Nanobody Design Against Death on Curing Protein

The target was Death on curing protein from Haloarculaceae.

Target sequence: MTNDPDLPTPDEIITIHDEIEDVYDLKYTGAAVAAPRLELRNILEEVEEYDGTFLRAAALLRNVLTAHLFEDANKRTSWTVTAFYLESRGAEPAVTDKDEVEKVLKRVRRYDVEELADWLAEGEIDRERLQ

Starting nanobody, numbered sequentially and not by an antibody scheme: QVQLVESGGGLVQAGGSLRLSCAASGSTMSRYLFGWYRQAPGKQRELVAVIFASPLVDYADSVEGRSTISSDNAKNTVYLQLSSLKPEDTAVYYCNAIPILLRGSSGGGDYWGQGTQVTVSS

Every structure and every effect on binding described here came from computation, and none was measured.

Mutant 1. The starting nanobody, the first working design, received F52L and S54E in CDR2 and L102N in CDR3. F52 had rested against target I20, Y24 and R76, S54 had made a backbone hydrogen bond with target W79, and L102 had touched target E12. The mutant was predicted to stick about as well as the working design, which stayed unchanged. L52 kept phenylalanine's partners, suggesting that the ring was dispensable, while E54 only grazed W79 and N102 had no lasting contact.

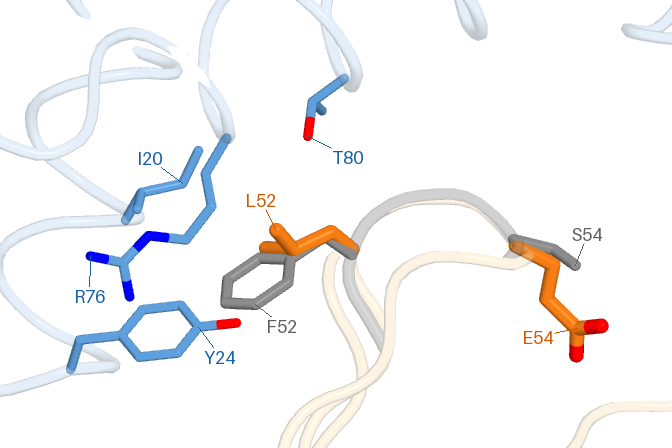
F52L and S54E with target I20, Y24, R76 and T80, showing old side chains in gray, new ones in orange and target residues in blue. In every panel, a dashed line is a polar contact in that particular model; only those that persist from model to model count as bonds in the text.

Mutant 2. F52L was combined with L33I in CDR1 and P99R in CDR3. F52 had met target I20, Y24 and R76, whereas L33 had only brushed target I20, T80 and F84, and P99 target E19. The replacements appeared to improve predicted binding, and this became the working design. L52 retained Y24 and R76, I33 stayed peripheral, and R99 found no steady partner. The benefit may have been indirect, since binder R31, V50 and R103 gained interactions with target E87, Y24 and E12, respectively.

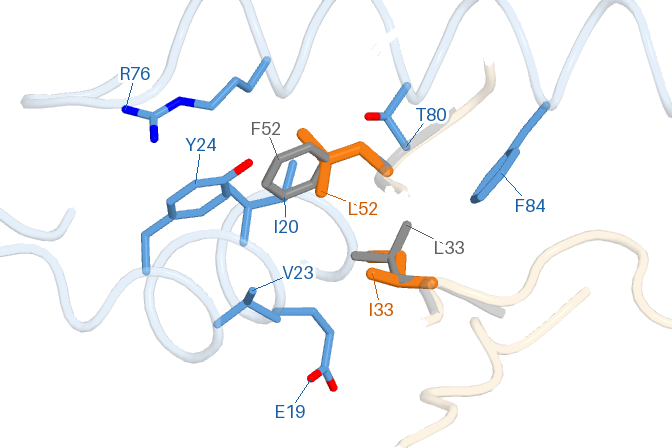
F52L and L33I with target E19, I20, V23, Y24 and R76.

Mutant 3. The replacements were R31I in CDR1 and V57D and D58L in CDR2. R31 had leaned on target F84 and hydrogen-bonded to E87 and S88; V57 had touched target K98, and D58 had hydrogen-bonded to target Y24. The prediction flagged this mutant as probably far looser than the working design. I31 and L58 stayed in contact but lost the hydrogen bonds, and D57 left K98. Removing polar groups from beside their partners was a plausible cost.

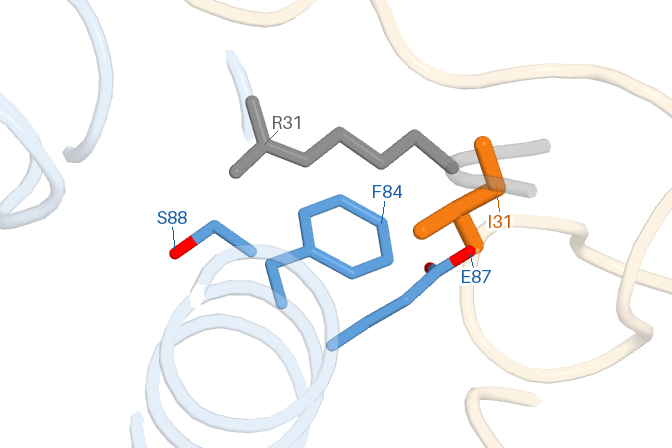
R31I with target F84, E87 and S88.

Mutant 4. L52I was paired with L102Y. L52 had lain against target Y24 and R76, and L102 had skimmed target E12. Predicted binding moved downward, and the pair was dropped. I52 added target I20, while Y102 made only glancing contacts. Elsewhere, binder I98 lost target E19, but other interactions formed, so the contacts did not clearly explain the decline.

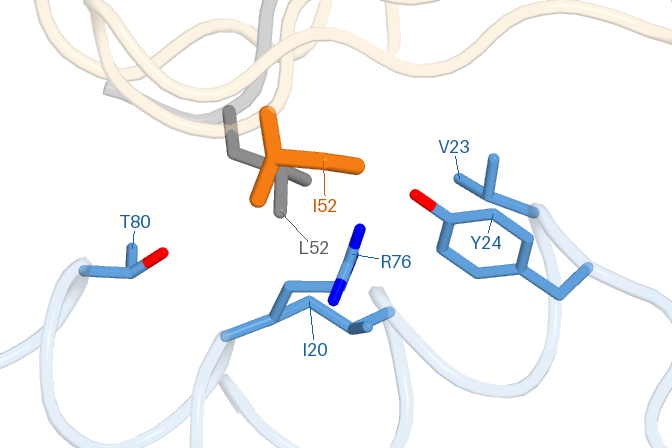
L52I with target I20, Y24 and R76.

Mutant 5. R31K came with I100P in CDR3. R31 had engaged target F84, E87 and S88, and I100 had covered target I16, E19 and F84. Engineered into the working design, the pair tightened modelled binding and was carried forward. K31 preserved arginine's hydrogen bonds and also settled against S88, while P100 kept isoleucine's partners. Lysine may have fitted the helix surface better, or proline may have stiffened the loop; their effects were not separated.

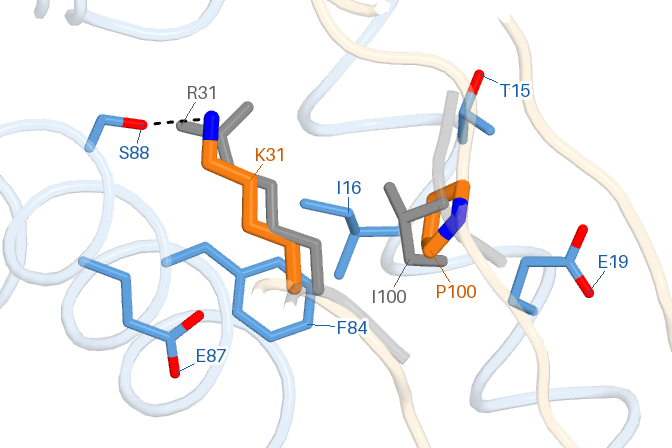
R31K and I100P with target I16, E19, F84, E87 and S88.

Mutant 6. L52N and A53V altered neighbors in CDR2. L52 had contacted target Y24 and R76, and A53 had formed a backbone hydrogen bond with target W79. The model expected binding to fall far below that of the working design. The nanobody could not be placed reliably, leaving no contacts to interpret. A polar amide may have suited the leucine site poorly, or branched valine may have crowded the loop.

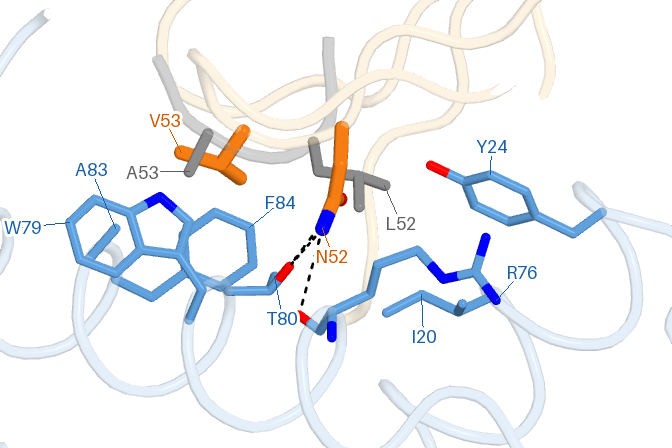
L52N and A53V with target Y24, R76, W79 and A83.

Mutant 7. CDR2 received S54N, P55Q and V57D. S54 had grazed target W79, P55 had nestled among target W79, T96, D97, K98 and V101, and V57 had made a backbone hydrogen bond with K98. This binder was predicted to stick far worse than the working design. Q55 kept only W79 of those partners, though it hydrogen-bonded to the backbone of target V95. N54 and D57 scarcely engaged, and binder A53 lost its bond to W79. Proline's compact ring had probably both filled the site and shaped the loop.

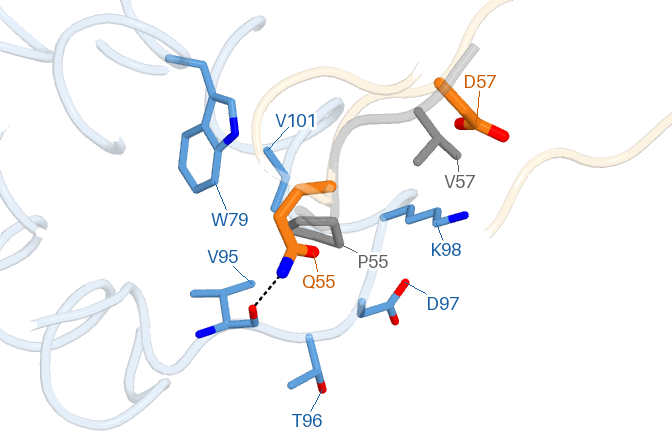
P55Q and V57D with target W79, V95, T96 and K98.

Mutant 8. K31H, A53Y and L56P were made together. K31 had engaged target F84, E87 and S88, A53 had bonded to target W79, and L56 in CDR2 had touched target R76, W79 and E102. The set appeared to impair predicted binding severely. H31 remained well connected, but Y53 exchanged the W79 bond for contact with target A83 and E87. P56 met target W79 and K98, while binder P55 lost W79. A distorted CDR2 was a plausible cause.

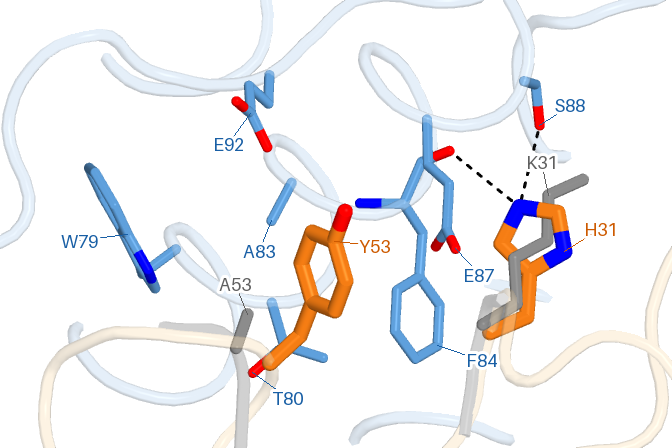
K31H and A53Y with target W79, A83, F84, E87 and S88.

Mutant 9. L52S, D58A and P100A each introduced a smaller side chain. L52 had touched target Y24 and R76, D58 had hydrogen-bonded to Y24, and P100 had covered target I16, E19 and F84. The computed verdict was probably much looser binding than the working design's. No trustworthy arrangement of the complex emerged. Giving up nonpolar surface together with a hydrogen-bonding group may have left too little to anchor the nanobody.

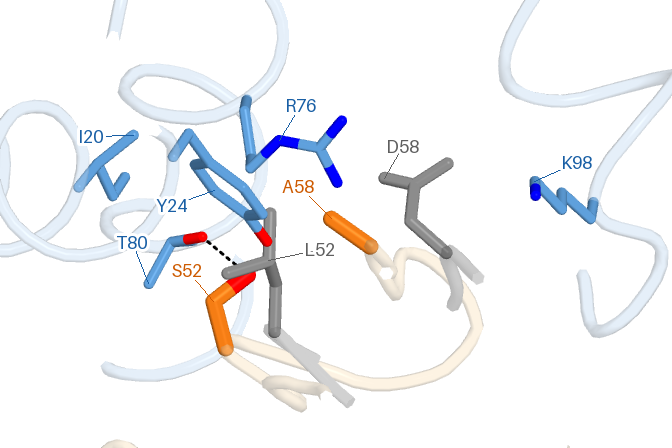
L52S and D58A with target I20, Y24, R76 and K98.

Mutant 10. This mutant carried K31D, L52I and P100Y. K31 had met target F84, E87 and S88; L52, target Y24 and R76; and P100, target I16, E19 and F84. The direction of predicted binding was steeply downward. The nanobody shifted, with I52 adding target I20 and Y100 trading I16 for target T80. D31 lost lysine's interactions and put a negative charge near E87, so repulsion probably contributed, perhaps alongside tyrosine's bulk.

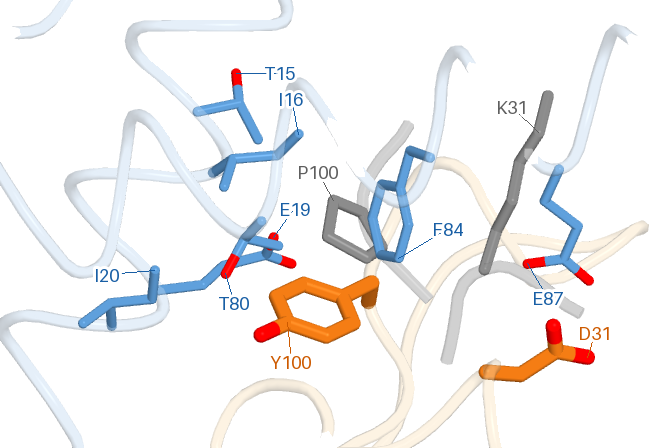
P100Y and K31D with target I16, E19, T80, F84 and E87.

Mutant 11. T28P in CDR1, V57I in CDR2 and G109R in CDR3 were combined. Neither T28 nor G109 had held a steady contact, while V57 had touched target K98 and made a backbone hydrogen bond with it. Built into the working design, the replacements tightened predicted binding and were all kept. P28 remained uninvolved and I57 retained the bond. R109 reached target T15 and E19, and binder K31 traded its earlier hydrogen bonds for a salt bridge with target E87. A long, positive side chain beside an acidic helix plausibly helped, although G109R was never tested alone.

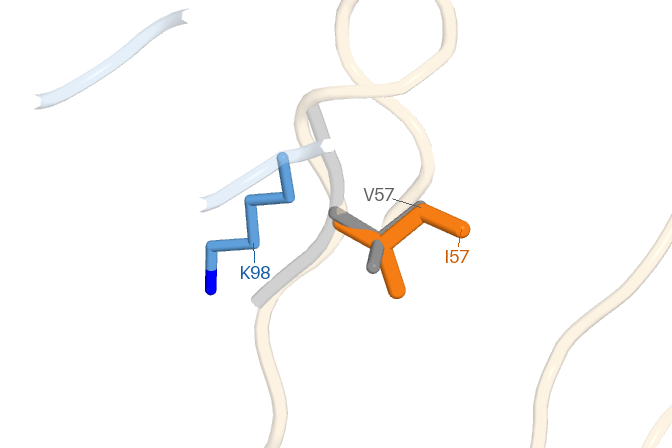
V57I with target K98.

Mutant 12. L52M and D58F were joined by I98Y in CDR3. L52 had contacted target Y24 and R76, D58 had hydrogen-bonded to Y24 and formed a salt bridge with target K98, and I98 had touched target E19. Binding was expected to fall sharply from the new working design. M52 exchanged R76 for target I20, and Y98 kept E19. F58 lay against target V23 and Y24 but could not reproduce aspartate's polar bonds, probably a substantial part of the loss.

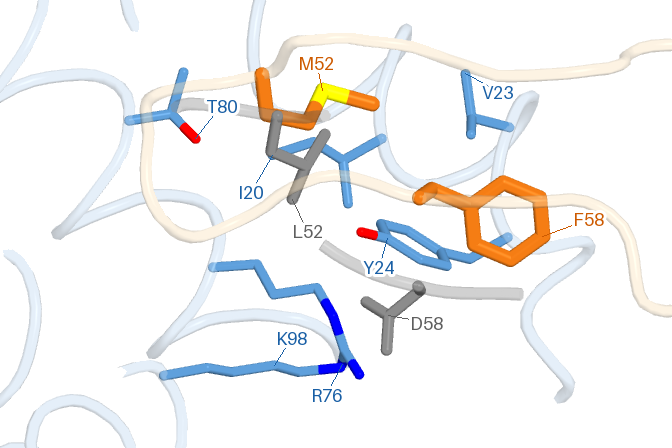
L52M and D58F with target I20, V23, Y24, R76 and K98.

Mutant 13. A53I and I57Y replaced residues that had made backbone hydrogen bonds with target W79 and K98, respectively. The binder bearing them was predicted to hold far less well than the working design. I53 kept its bond and added target A83 and F84. Y57 touched K98 without the bond, and binder D58 lost its salt bridge there. The extra bulk may have unsettled CDR2 despite the added contacts.

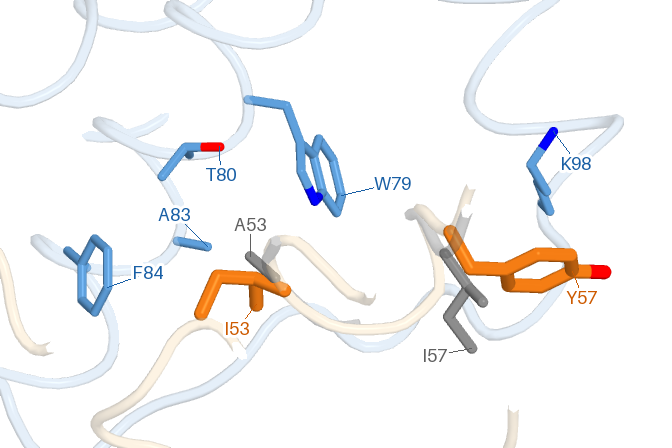
A53I and I57Y with target W79, A83, F84 and K98.

Mutant 14. V50F, L52Y and L56F put aromatic rings into CDR2. V50 had touched target V23 and Y24; L52, target Y24 and R76; and L56, target W79 and V101. The combination appeared to weaken modelled binding greatly. F56 spread onto target R76, E102 and L105 as well, but neither F50 nor Y52 held Y24, and binder R109 lost target E19. The rings may have been too large to seat together.

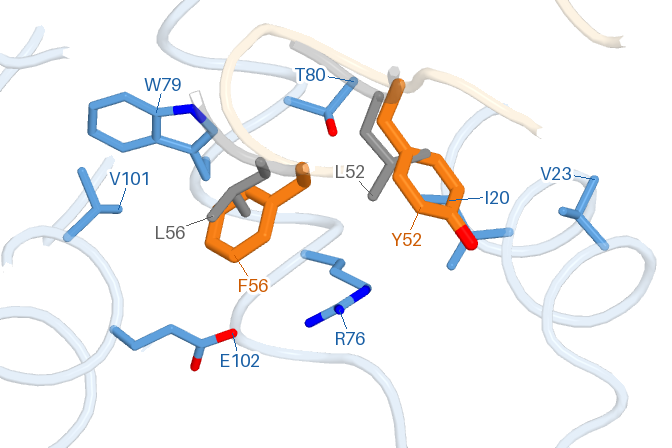
L56F and L52Y with target I20, R76, W79, V101 and E102.

Mutant 15. CDR3 received P100F and L102H. P100 had sat against target I16 and F84, and L102 had brushed target E12. The prediction marked the pair as probably far looser than the working design. Both new residues kept those contacts, yet binder R103 lost its salt bridge with E12, and binder R109 left target T15 and E19. A change in loop shape may have displaced the arginines.

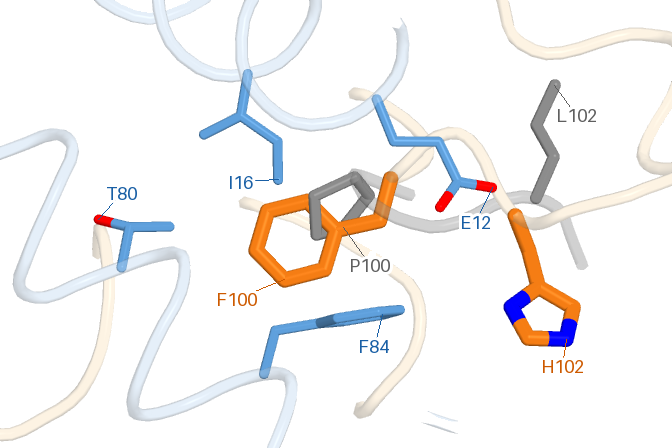
P100F and L102H with target E12, I16 and F84.

Mutant 16. The replacements were V50D, P100I and L101Y. V50 had contacted target V23 and Y24, P100 and its CDR3 neighbor L101 had shared target I16 and F84, and L101 had also reached target E12. Computed binding went far downward, and the binding geometry was too uncertain to read. Isoleucine had occupied position 100 in earlier working designs, so suspicion fell more on the charge of D50 at a nonpolar patch or the size of Y101.

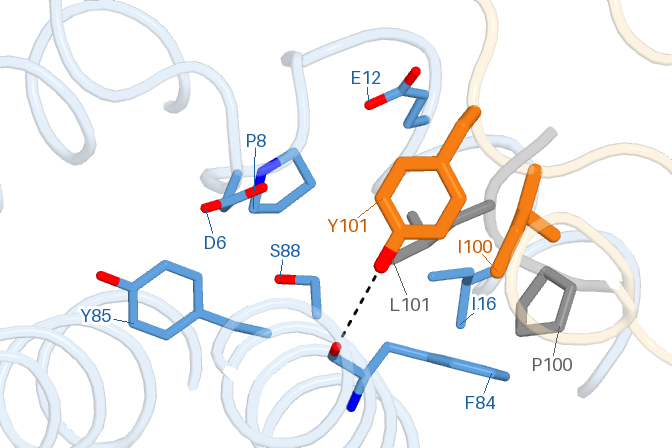
L101Y and P100I with target E12, I16, F84 and Y85.

Mutant 17. P55W, L102Y and R109K were made together. P55 had occupied the site formed by target W79, T96, D97, K98 and V101; L102 had skimmed target E12, and R109 had lain along target T15 and E19. Introduced into the working design, they greatly loosened predicted binding. W55 lost T96 and D97, and neither Y102 nor K109 kept a stable contact. Tryptophan probably fitted the proline site poorly, and positive charge alone may not have sufficed at 109.

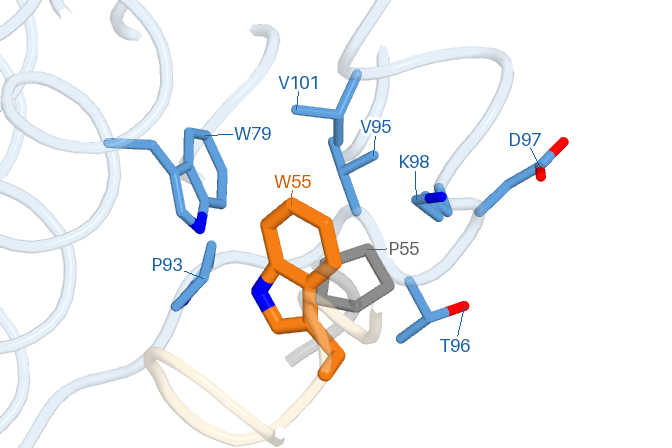
P55W with target W79, T96, D97, K98 and V101.

Mutant 18. Y32I in CDR1 accompanied S54W and P55H. Y32 and S54 had lightly touched target F84 and W79, respectively, while P55 had sat among target W79, T96 to K98, and V101. The model expected a large fall in binding. I32 stayed marginal and W54 reached target A83, E87, E92 and P93, but H55 retained only T96, and binder K31 lost its salt bridge. The new surface apparently could not compensate for vacating proline's site.

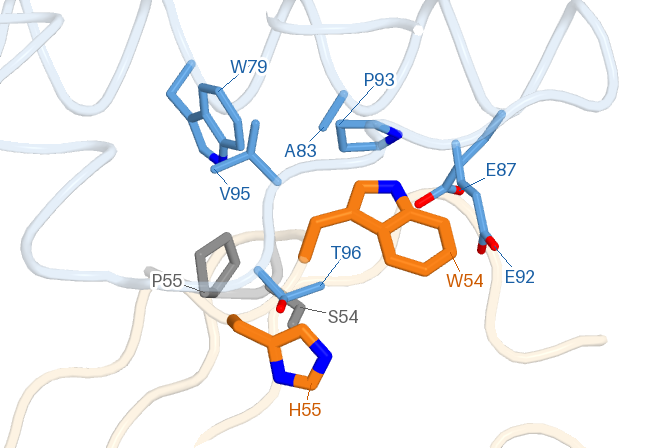
P55H and S54W with target W79, A83, E87, P93 and T96.

The best design overall was mutant 11, carrying T28P, R31K, L33I, F52L, V57I, P99R, I100P and G109R. It was predicted to bind far better than the starting nanobody, and its interface was modelled with confidence.

Final sequence: QVQLVESGGGLVQAGGSLRLSCAASGSPMSKYIFGWYRQAPGKQRELVAVILASPLIDYADSVEGRSTISSDNAKNTVYLQLSSLKPEDTAVYYCNAIRPLLRGSSGGRDYWGQGTQVTVSS

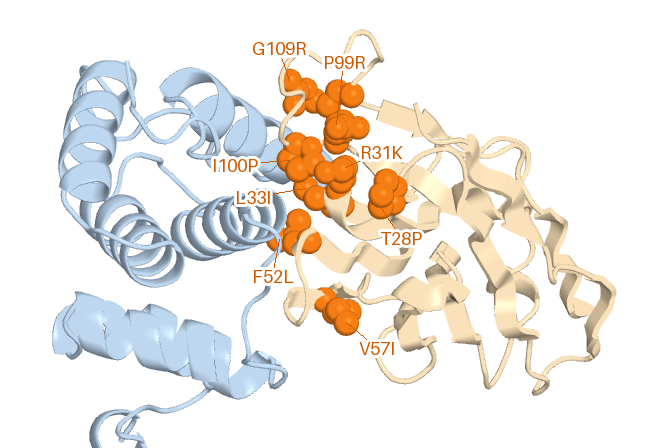
The whole final complex, with the target pale blue, the binder pale orange and side chains that differ from the start as orange spheres.

The predictions favored a compact CDR2: medium-sized aliphatic V50 and L52 against target Y24, small A53 beside target W79, and P55 and L56 against target W79 and V101. Binder D58 supplied a carboxylate for target Y24 and K98, supported by the backbone bond from binder I57 to K98. In CDR3, nonpolar P100 and L101 covered target I16 and F84. Around these patches, the favored design set positive side chains against target acids, with K31 at E87, R103 at E12 and R109 at E19.

The predictions disfavored mutants that replaced binder P55, enlarged A53, removed the D58 carboxylate, put an acid at 31 or 50, placed a small polar residue at 52, or added aromatic bulk to CDR2 or position 100. Every mutant combined several replacements, so these preferences remained inferences about individual positions.